The starting design is a 65-residue minibinder aimed at CutA, an archaeal divalent-cation tolerance protein. All the structures described here are computed, as are the effects on binding, and none is measured.

Target sequence: MTGTVKLIKTTLPGSWKEFEVNIFSQSLLSAGAACVSHSSVVSMYNWDGKVASENEWALEVKVSAMLIDKIVEQISESHPYDIPQILIGDYTTSKGYFDWVENCFHDK

Starting design: QPKEFELNVLPDGEGEIISLYISDDPEERKRQERILKLALQVSRNNGASAASIQRLQELIREVQQ

Modelled complex:
Amino acid sequence: MTGTVKLIKTTLPGSWKEFEVNIFSQSLLSAGAACVSHSSVVSMYNWDGKVASENEWALEVKVSAMLIDKIVEQISESHPYDIPQILIGDYTTSKGYFDWVENCFHDK
Amino acid sequence: QPKEFELNVLPDGEGEIISLYISDDPEERKRQERILKLALQVSRNNGASAASIQRLQELIREVQQ
Repeated sequence: MTGTVKLIKTTLPGSWKEFEVNIFSQSLLSAGAACVSHSSVVSMYNWDGKVASENEWALEVKVSAMLIDKIVEQISESHPYDIPQILIGDYTTSKGYFDWVENCFHDK
Repeated sequence: QPKEFELNVLPDGEGEIISLYISDDPEERKRQERILKLALQVSRNNGASAASIQRLQELIREVQQ
């Protein structure tokens, strides 16, 4: 048997120190997210007729569907950008992982 | 002259000691203030000691100066 969990993707400025990313991640765990992962990435995009390139931290948040509004609000309130990237996806996962994700916020 | 504070990640556990240099740049100070306030929120939610909470509040006041 399987279940569905939410994956939220956001980014933070690459100029942030990693302990600051850790504080941001811990605020999401405190709000009930099951897991927050981060990695160093380069984001490239077109801006004003030129290709821009920026170092960023890419964050992935695994969370119960029941907590989506709460986690999105926490990200928005804590985020350094006025309009942060917040991408939300559904992922089918094993029963065991689904159960673990669901139990993380009930224990809060 | 780094300033140290404890980041408590578990309700009844020992926190991680973080070192921070308070910047002379006003924009960096605003960023530091925002991060320290978030650290305070996390520490309260995790049941950090009164001493750890008081330390974070002191650092926030220093950055606001």

The binder lays its first helix across a mostly helical face of the target. Along that helix, R31 forms a salt bridge with the target's E20, and I35 rests on its W16 and E20. The binder's L38 sits among target residues I23, F24, S27 and S78, with A39 against I23 and V42 against Q26 and S27. R34 hydrogen-bonds to the target's backbone from E77 to H79, and Q41 to its Q74. Beside the helix, the binder's strands and a loop bring L7, V9 and I18 against the target's F19, I23 and Q26.

Suppose someone swaps in L20H, I35G and L38M, where the binder's L20 grazes the target's F19, I35 rests on its W16 and E20, and L38 lies against its F24 and neighbours. Is that an upgrade? No, it is a large predicted downgrade, and the model cannot place the binder with confidence. Glycine removes a packing side chain and tends to loosen helices, but any of the three changes could be responsible.

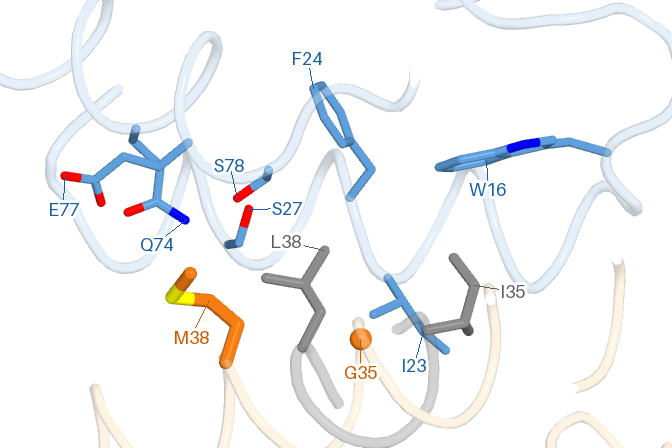
L38M and I35G are laid onto the earlier pose near the target's W16, I23 and F24, with old side chains gray, new ones orange and target residues blue. Here and below, any dashes link polar atoms that lie close in one sampled model; only those that persist from model to model count as bonds in the text.

How does V9I, at a binder loop residue resting on the target's Q26, change binding? It boosts predicted binding, and this becomes the working design. I9 only brushes Q26, so its own contact does not explain the gain. The binder may settle differently: R34 now meets the target's W16 and I35 its I23, while L38 leaves its I23 and S27.

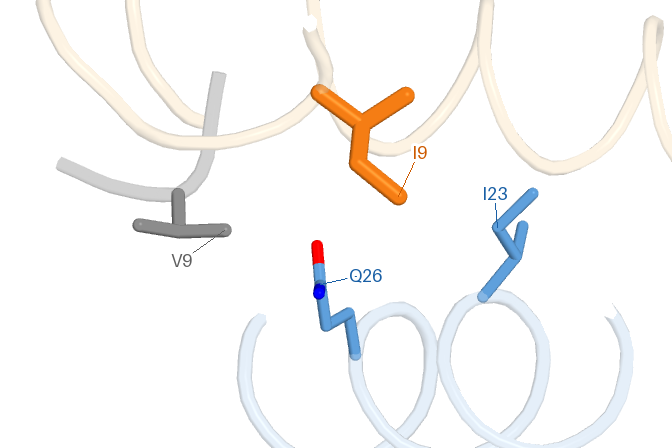
V9I appears near the target's I23 and Q26, with the old binder laid onto the new pose.

The binder's I35 now touches the target's W16, E20 and I23, and N45 hydrogen-bonds to its S30. Do I35V and N45D make the association less stable? No, it is predicted to become more stable, and both are kept. V35 holds the same partners with one carbon fewer, D45 rests on S30 without the hydrogen bond, and R34 gains contact with the target's H79. A smaller residue may seat the helix better, though the two changes cannot be separated.

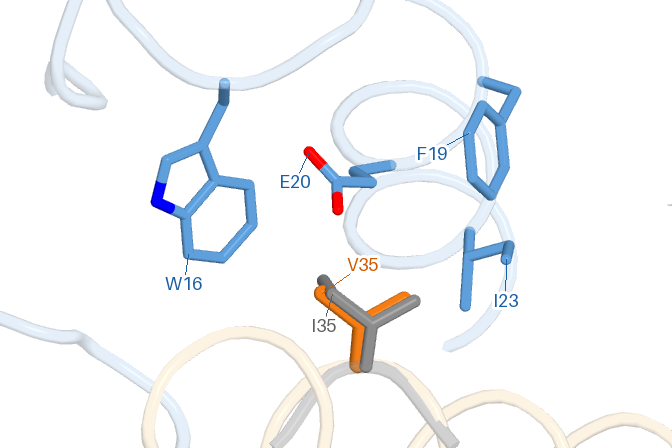
I35V is shown among the target's W16, F19, E20 and I23.

What happens if we go with L7Y and L38P, replacing binder leucines that lie on the target's I23 and on its F24 and S78, respectively? Predicted binding gets much weaker, with no reliable pose. Proline is the likelier cause, since it breaks a helix's backbone hydrogen bonding, but the tyrosine is not tested alone.

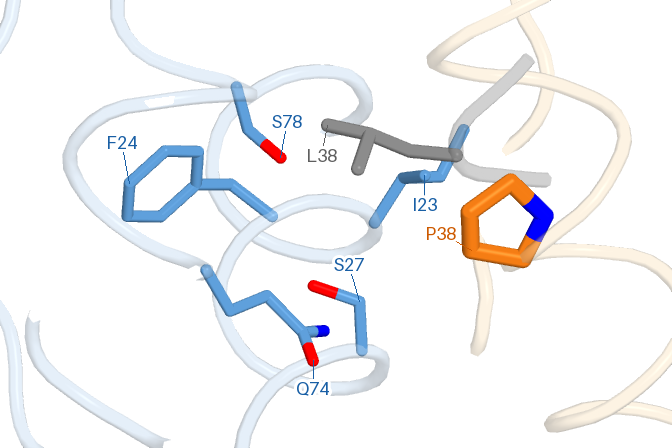
L38P is shown beside the target's I23, F24, S27 and S78.

The binder's L7 leans on the target's I23, R31 lies against its W16 and pairs with its E20, and N46 skims its S30. How do L7F, R31N and N46E look? Promising: predicted binding improves, and all three join the working design. F7 spans the target's I23 and Q26, N31 hydrogen-bonds to W16 and E20, and E46 hydrogen-bonds to S30. Together these apparently outweigh the lost salt bridge and R34's lost contacts with the target's W16 and H79.

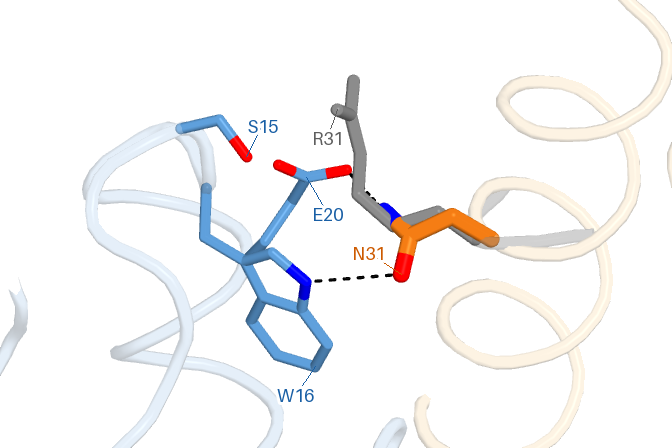
R31N is shown next to the target's S15, W16 and E20.

Would L38F be an upgrade, given that the binder's leucine sits against the target's F24 and S78? No, it is a steep downgrade in the prediction, and no trustworthy pose emerges. Phenylalanine is also hydrophobic, so the trouble is probably shape: a broad, rigid ring may not fit where leucine does.

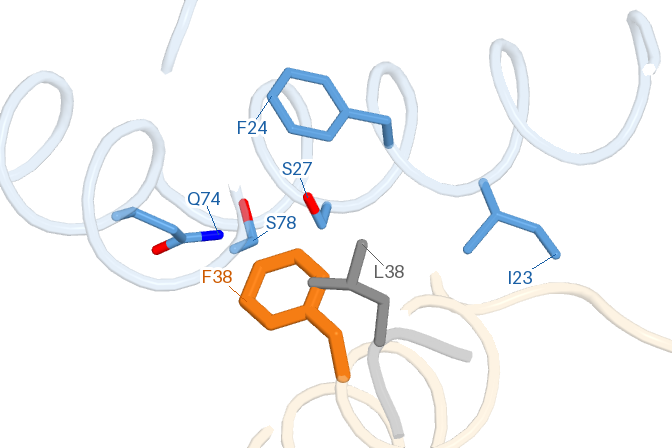
L38F is shown among the target's I23, F24, S27, Q74 and S78.

What does R34F do to binding, when the binder's arginine is resting on the target's P80? It erodes predicted binding. The ring finds the target's W16 and S78, and E46 gains a salt bridge with its K108, yet these do not compensate. This spot may prefer a flexible side chain able to hydrogen-bond to the target's loop.

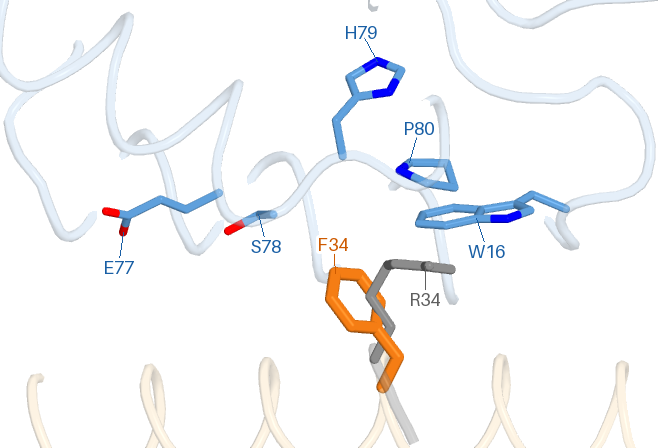
R34F is shown near the target's W16, S78, H79 and P80.

The binder's P11 has no lasting contact, while N31 hydrogen-bonds to the target's W16 and E20. Do P11E and N31E make the association less stable? Yes, it is predicted to be far less stable, and the pose becomes uncertain. Glutamate at 31 would put a negative charge beside the target's E20, although losing the proline could also unsettle the binder's loop.

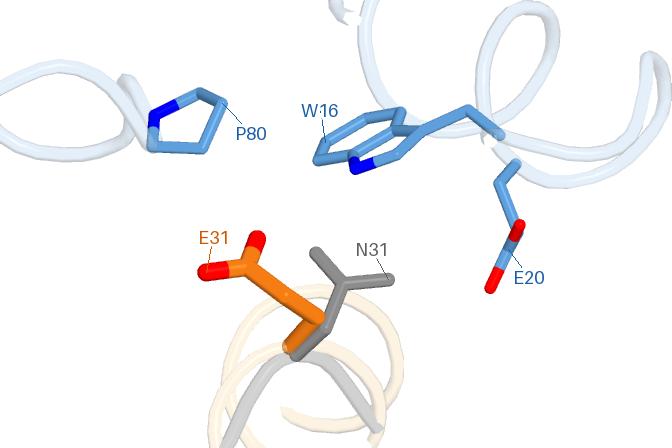
N31E is shown with the target's W16, E20 and P80.

What happens with I9V and I18V, trimming binder residues that graze the target's Q26 and lie on its F19, respectively? Very little: predicted binding is roughly unchanged, and the working design keeps both isoleucines. The valines make the same contacts. Since this reverses V9I without evident cost, isoleucine at 9 may not be essential in this setting.

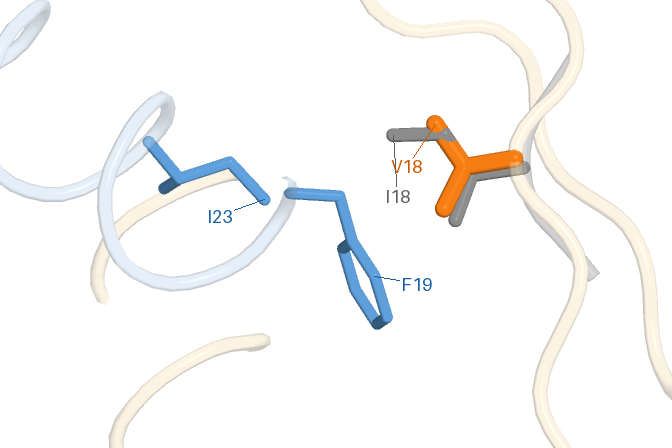
I18V is shown beside the target's F19 and I23.

How do I9S and N31S look, where the binder's I9 just reaches the target's Q26 and N31 bonds to its W16 and E20? Poor, as modelled binding deteriorates. S9 gains a hydrogen bond to Q26, but S31 loses both of asparagine's and only brushes W16. Serine is probably too short at 31, though the pairing leaves that open.

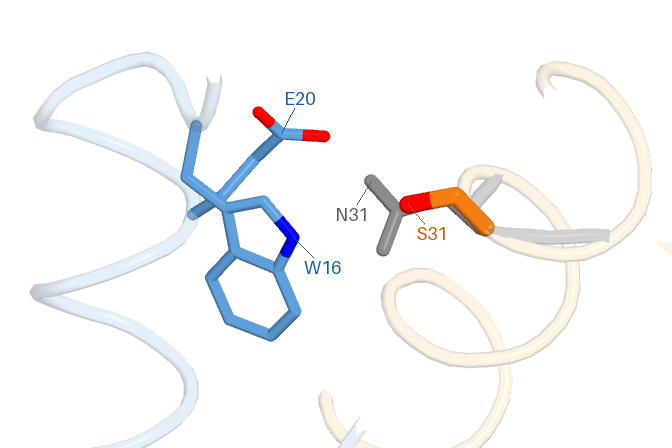
N31S is shown near the target's W16 and E20.

Suppose N31Q and A39I replace the binder asparagine bonded to the target's W16 and E20 and the alanine against its I23. Is that an upgrade? No, the model gives a large downgrade. Q31 keeps only the hydrogen bond to E20. I39 still touches I23, but F7, V35 and L38 lose the target's Q26, W16 and S78, respectively. The added bulk at either position may be levering the surfaces apart.

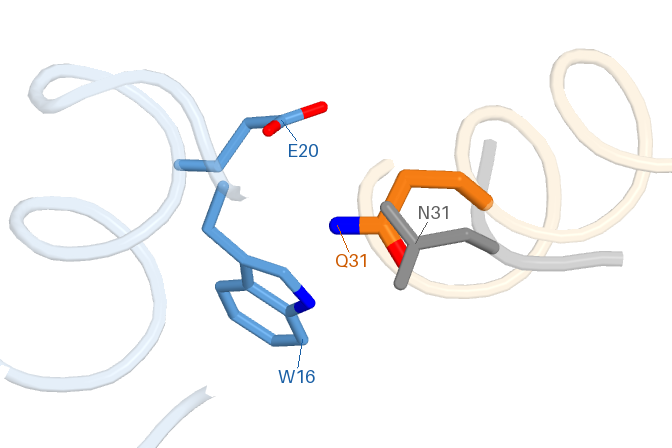
N31Q is shown alongside the target's W16 and E20.

How do R34W and A39V affect binding, given that the binder's R34 touches the target's P80 and A39 its I23? They erode it severely in the prediction, leaving no dependable pose. Tryptophan brings a large, stiff ring and valine a branch where only a methyl group sat, so either could crowd the interface.

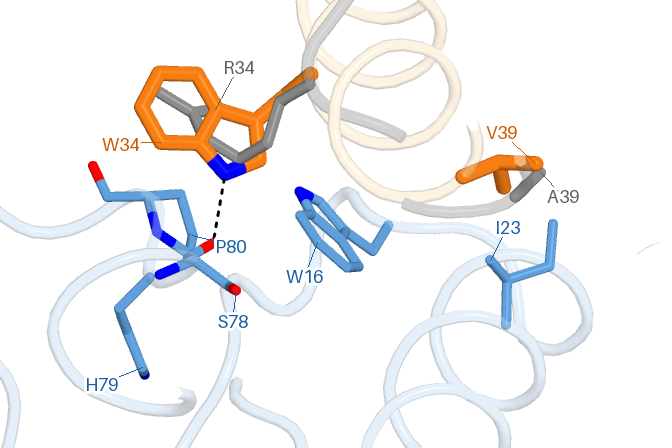
R34W and A39V are shown with the target's W16, I23, H79 and P80.

Neither K3 nor K37 of the binder makes steady contact with the target. Do K3E and K37R make the association less stable? No, the computed association is more stable, and both are carried forward. The new residues make no steady contact either, though the binder's N8 gains a hydrogen bond to the target's Q26. Any effect seems indirect, and the contacts do not show how it arises.

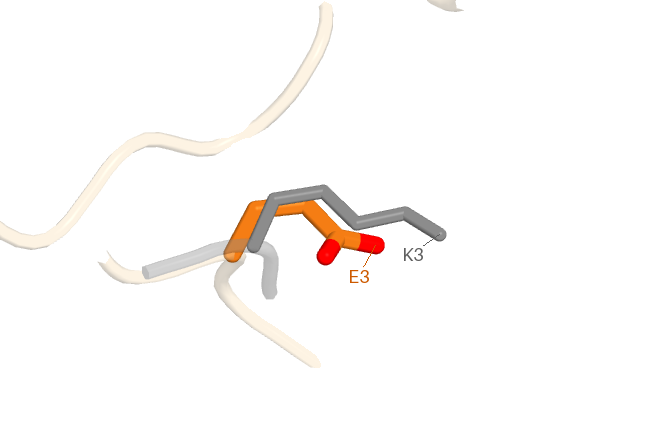
K3E is shown, with no target residue close enough to draw.

The binder's N8 bonds to the target's Q26, and L38 lies on its F24 and S78. R34 by now rests on its W16, H79 and P80, hydrogen-bonding to the H79 backbone. What happens with N8Q, R34S and L38W? Expected binding falls sharply, and the binder has no convincing placement. Tryptophan probably overfills a site that already takes phenylalanine badly, though the other two changes also disturb hydrogen-bonding residues.

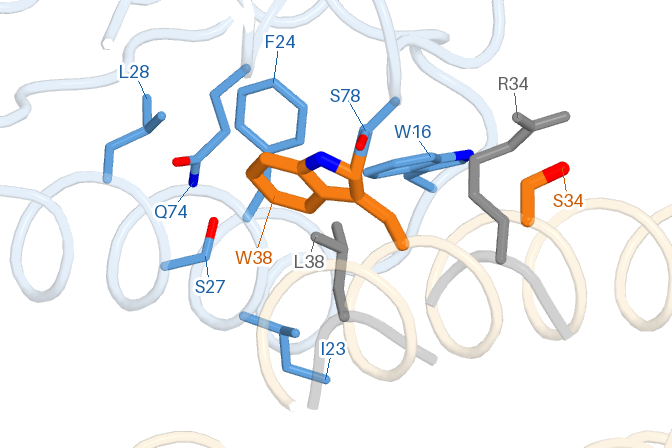
L38W and R34S are shown near the target's W16, F24, S27 and S78.

How do N31Y, R34V and A39Y look, replacing the binder residues on the target's W16 and E20, its H79 loop, and its I23, respectively? Very poor: predicted binding collapses and the pose is unresolved. Two large rings replace compact residues, and valine lacks arginine's reach and polarity. Any of these could contribute.

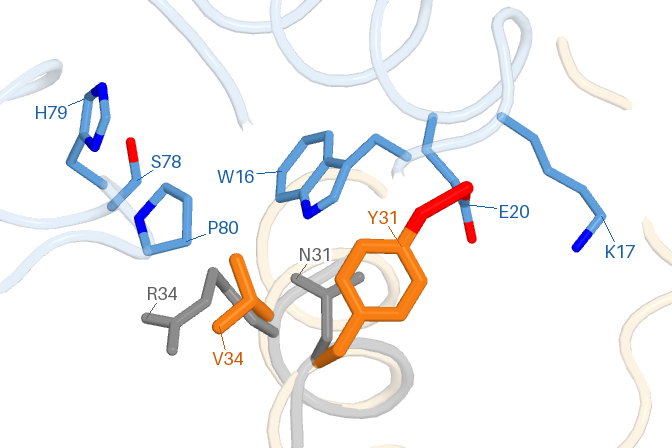
N31Y and R34V are shown among the target's W16, K17, E20 and H79.

Would N31R be an upgrade, returning arginine where the binder's asparagine bonds to the target's W16 and E20? No, it is a predicted downgrade. The salt bridge with E20 returns, but the hydrogen bond to W16 goes, and arginine's positive charge comes close to the target's K17. This single change suggests that a compact, neutral amide suits a spot flanked by both charges.

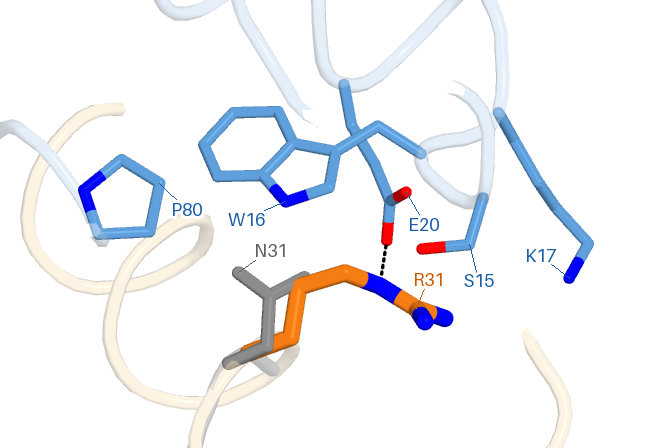
N31R is shown with the target's W16, K17 and E20.

What does F5Q do, at a binder strand residue that now lies on the target's I23? It greatly erodes modelled binding. Q5 makes no lasting contact, F7 loses the target's I23 and Q26, and N8 loses its hydrogen bond, while I9 moves onto I23. The ring at 5 seems to hold this whole edge in place.

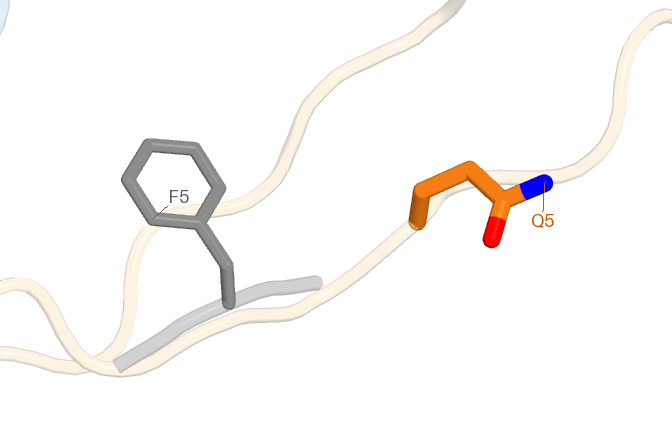
F5Q is shown with the old binder laid onto the new pose and no target residue near enough to draw.

Does V35L, where the binder's valine meets the target's W16, E20 and I23, make the association less stable? Yes, far less stable, by prediction. L35 loses I23, and the hydrogen bonds from N8 to the target's Q26 and from E46 to its S30 disappear. Isoleucine, equal in size, is tolerated earlier, so shape probably matters: valine and isoleucine branch next to the backbone, whereas leucine carries its bulk farther out.

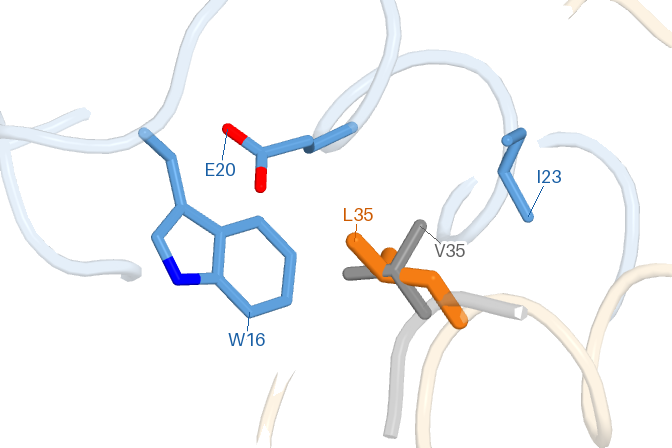
V35L is shown against the target's W16, E20 and I23.

The best design overall carries K3E, L7F, V9I, R31N, I35V, K37R, N45D and N46E. It is predicted to bind far better than the start, with a confidently modelled interface.

Final design: QPEEFEFNILPDGEGEIISLYISDDPEERKNQERVLRLALQVSRDEGASAASIQRLQELIREVQQ

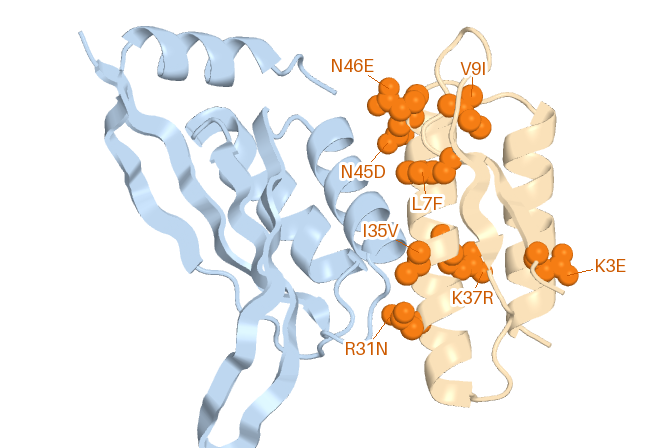
The whole final complex is shown with the target pale blue, the binder pale orange and the side chains that differ from the start as orange spheres.

For this target, the predictions favor a closely fitted hydrophobic centre. The binder's F5, F7, V35 and A39 gather around the target's I23, while L38 meets its F24 and S78. Position 5 favors its ring over a polar amide, 35 a residue branched near the backbone, and 38 leucine. Alanine looks safest at 39, although larger residues there are only tried alongside other changes. Position 18, on the target's F19, appears to accept valine or isoleucine.

Around that centre, the predictions favor polar side chains of suitable length: N31 for the target's W16 and E20, R34 for its H79 loop, N8 for its Q26, Q41 for its Q74 and E46 for its S30. They argue against rings at binder positions 34 and 38, leucine at 35, charge at 31, and probably glycine or proline in the contact helix.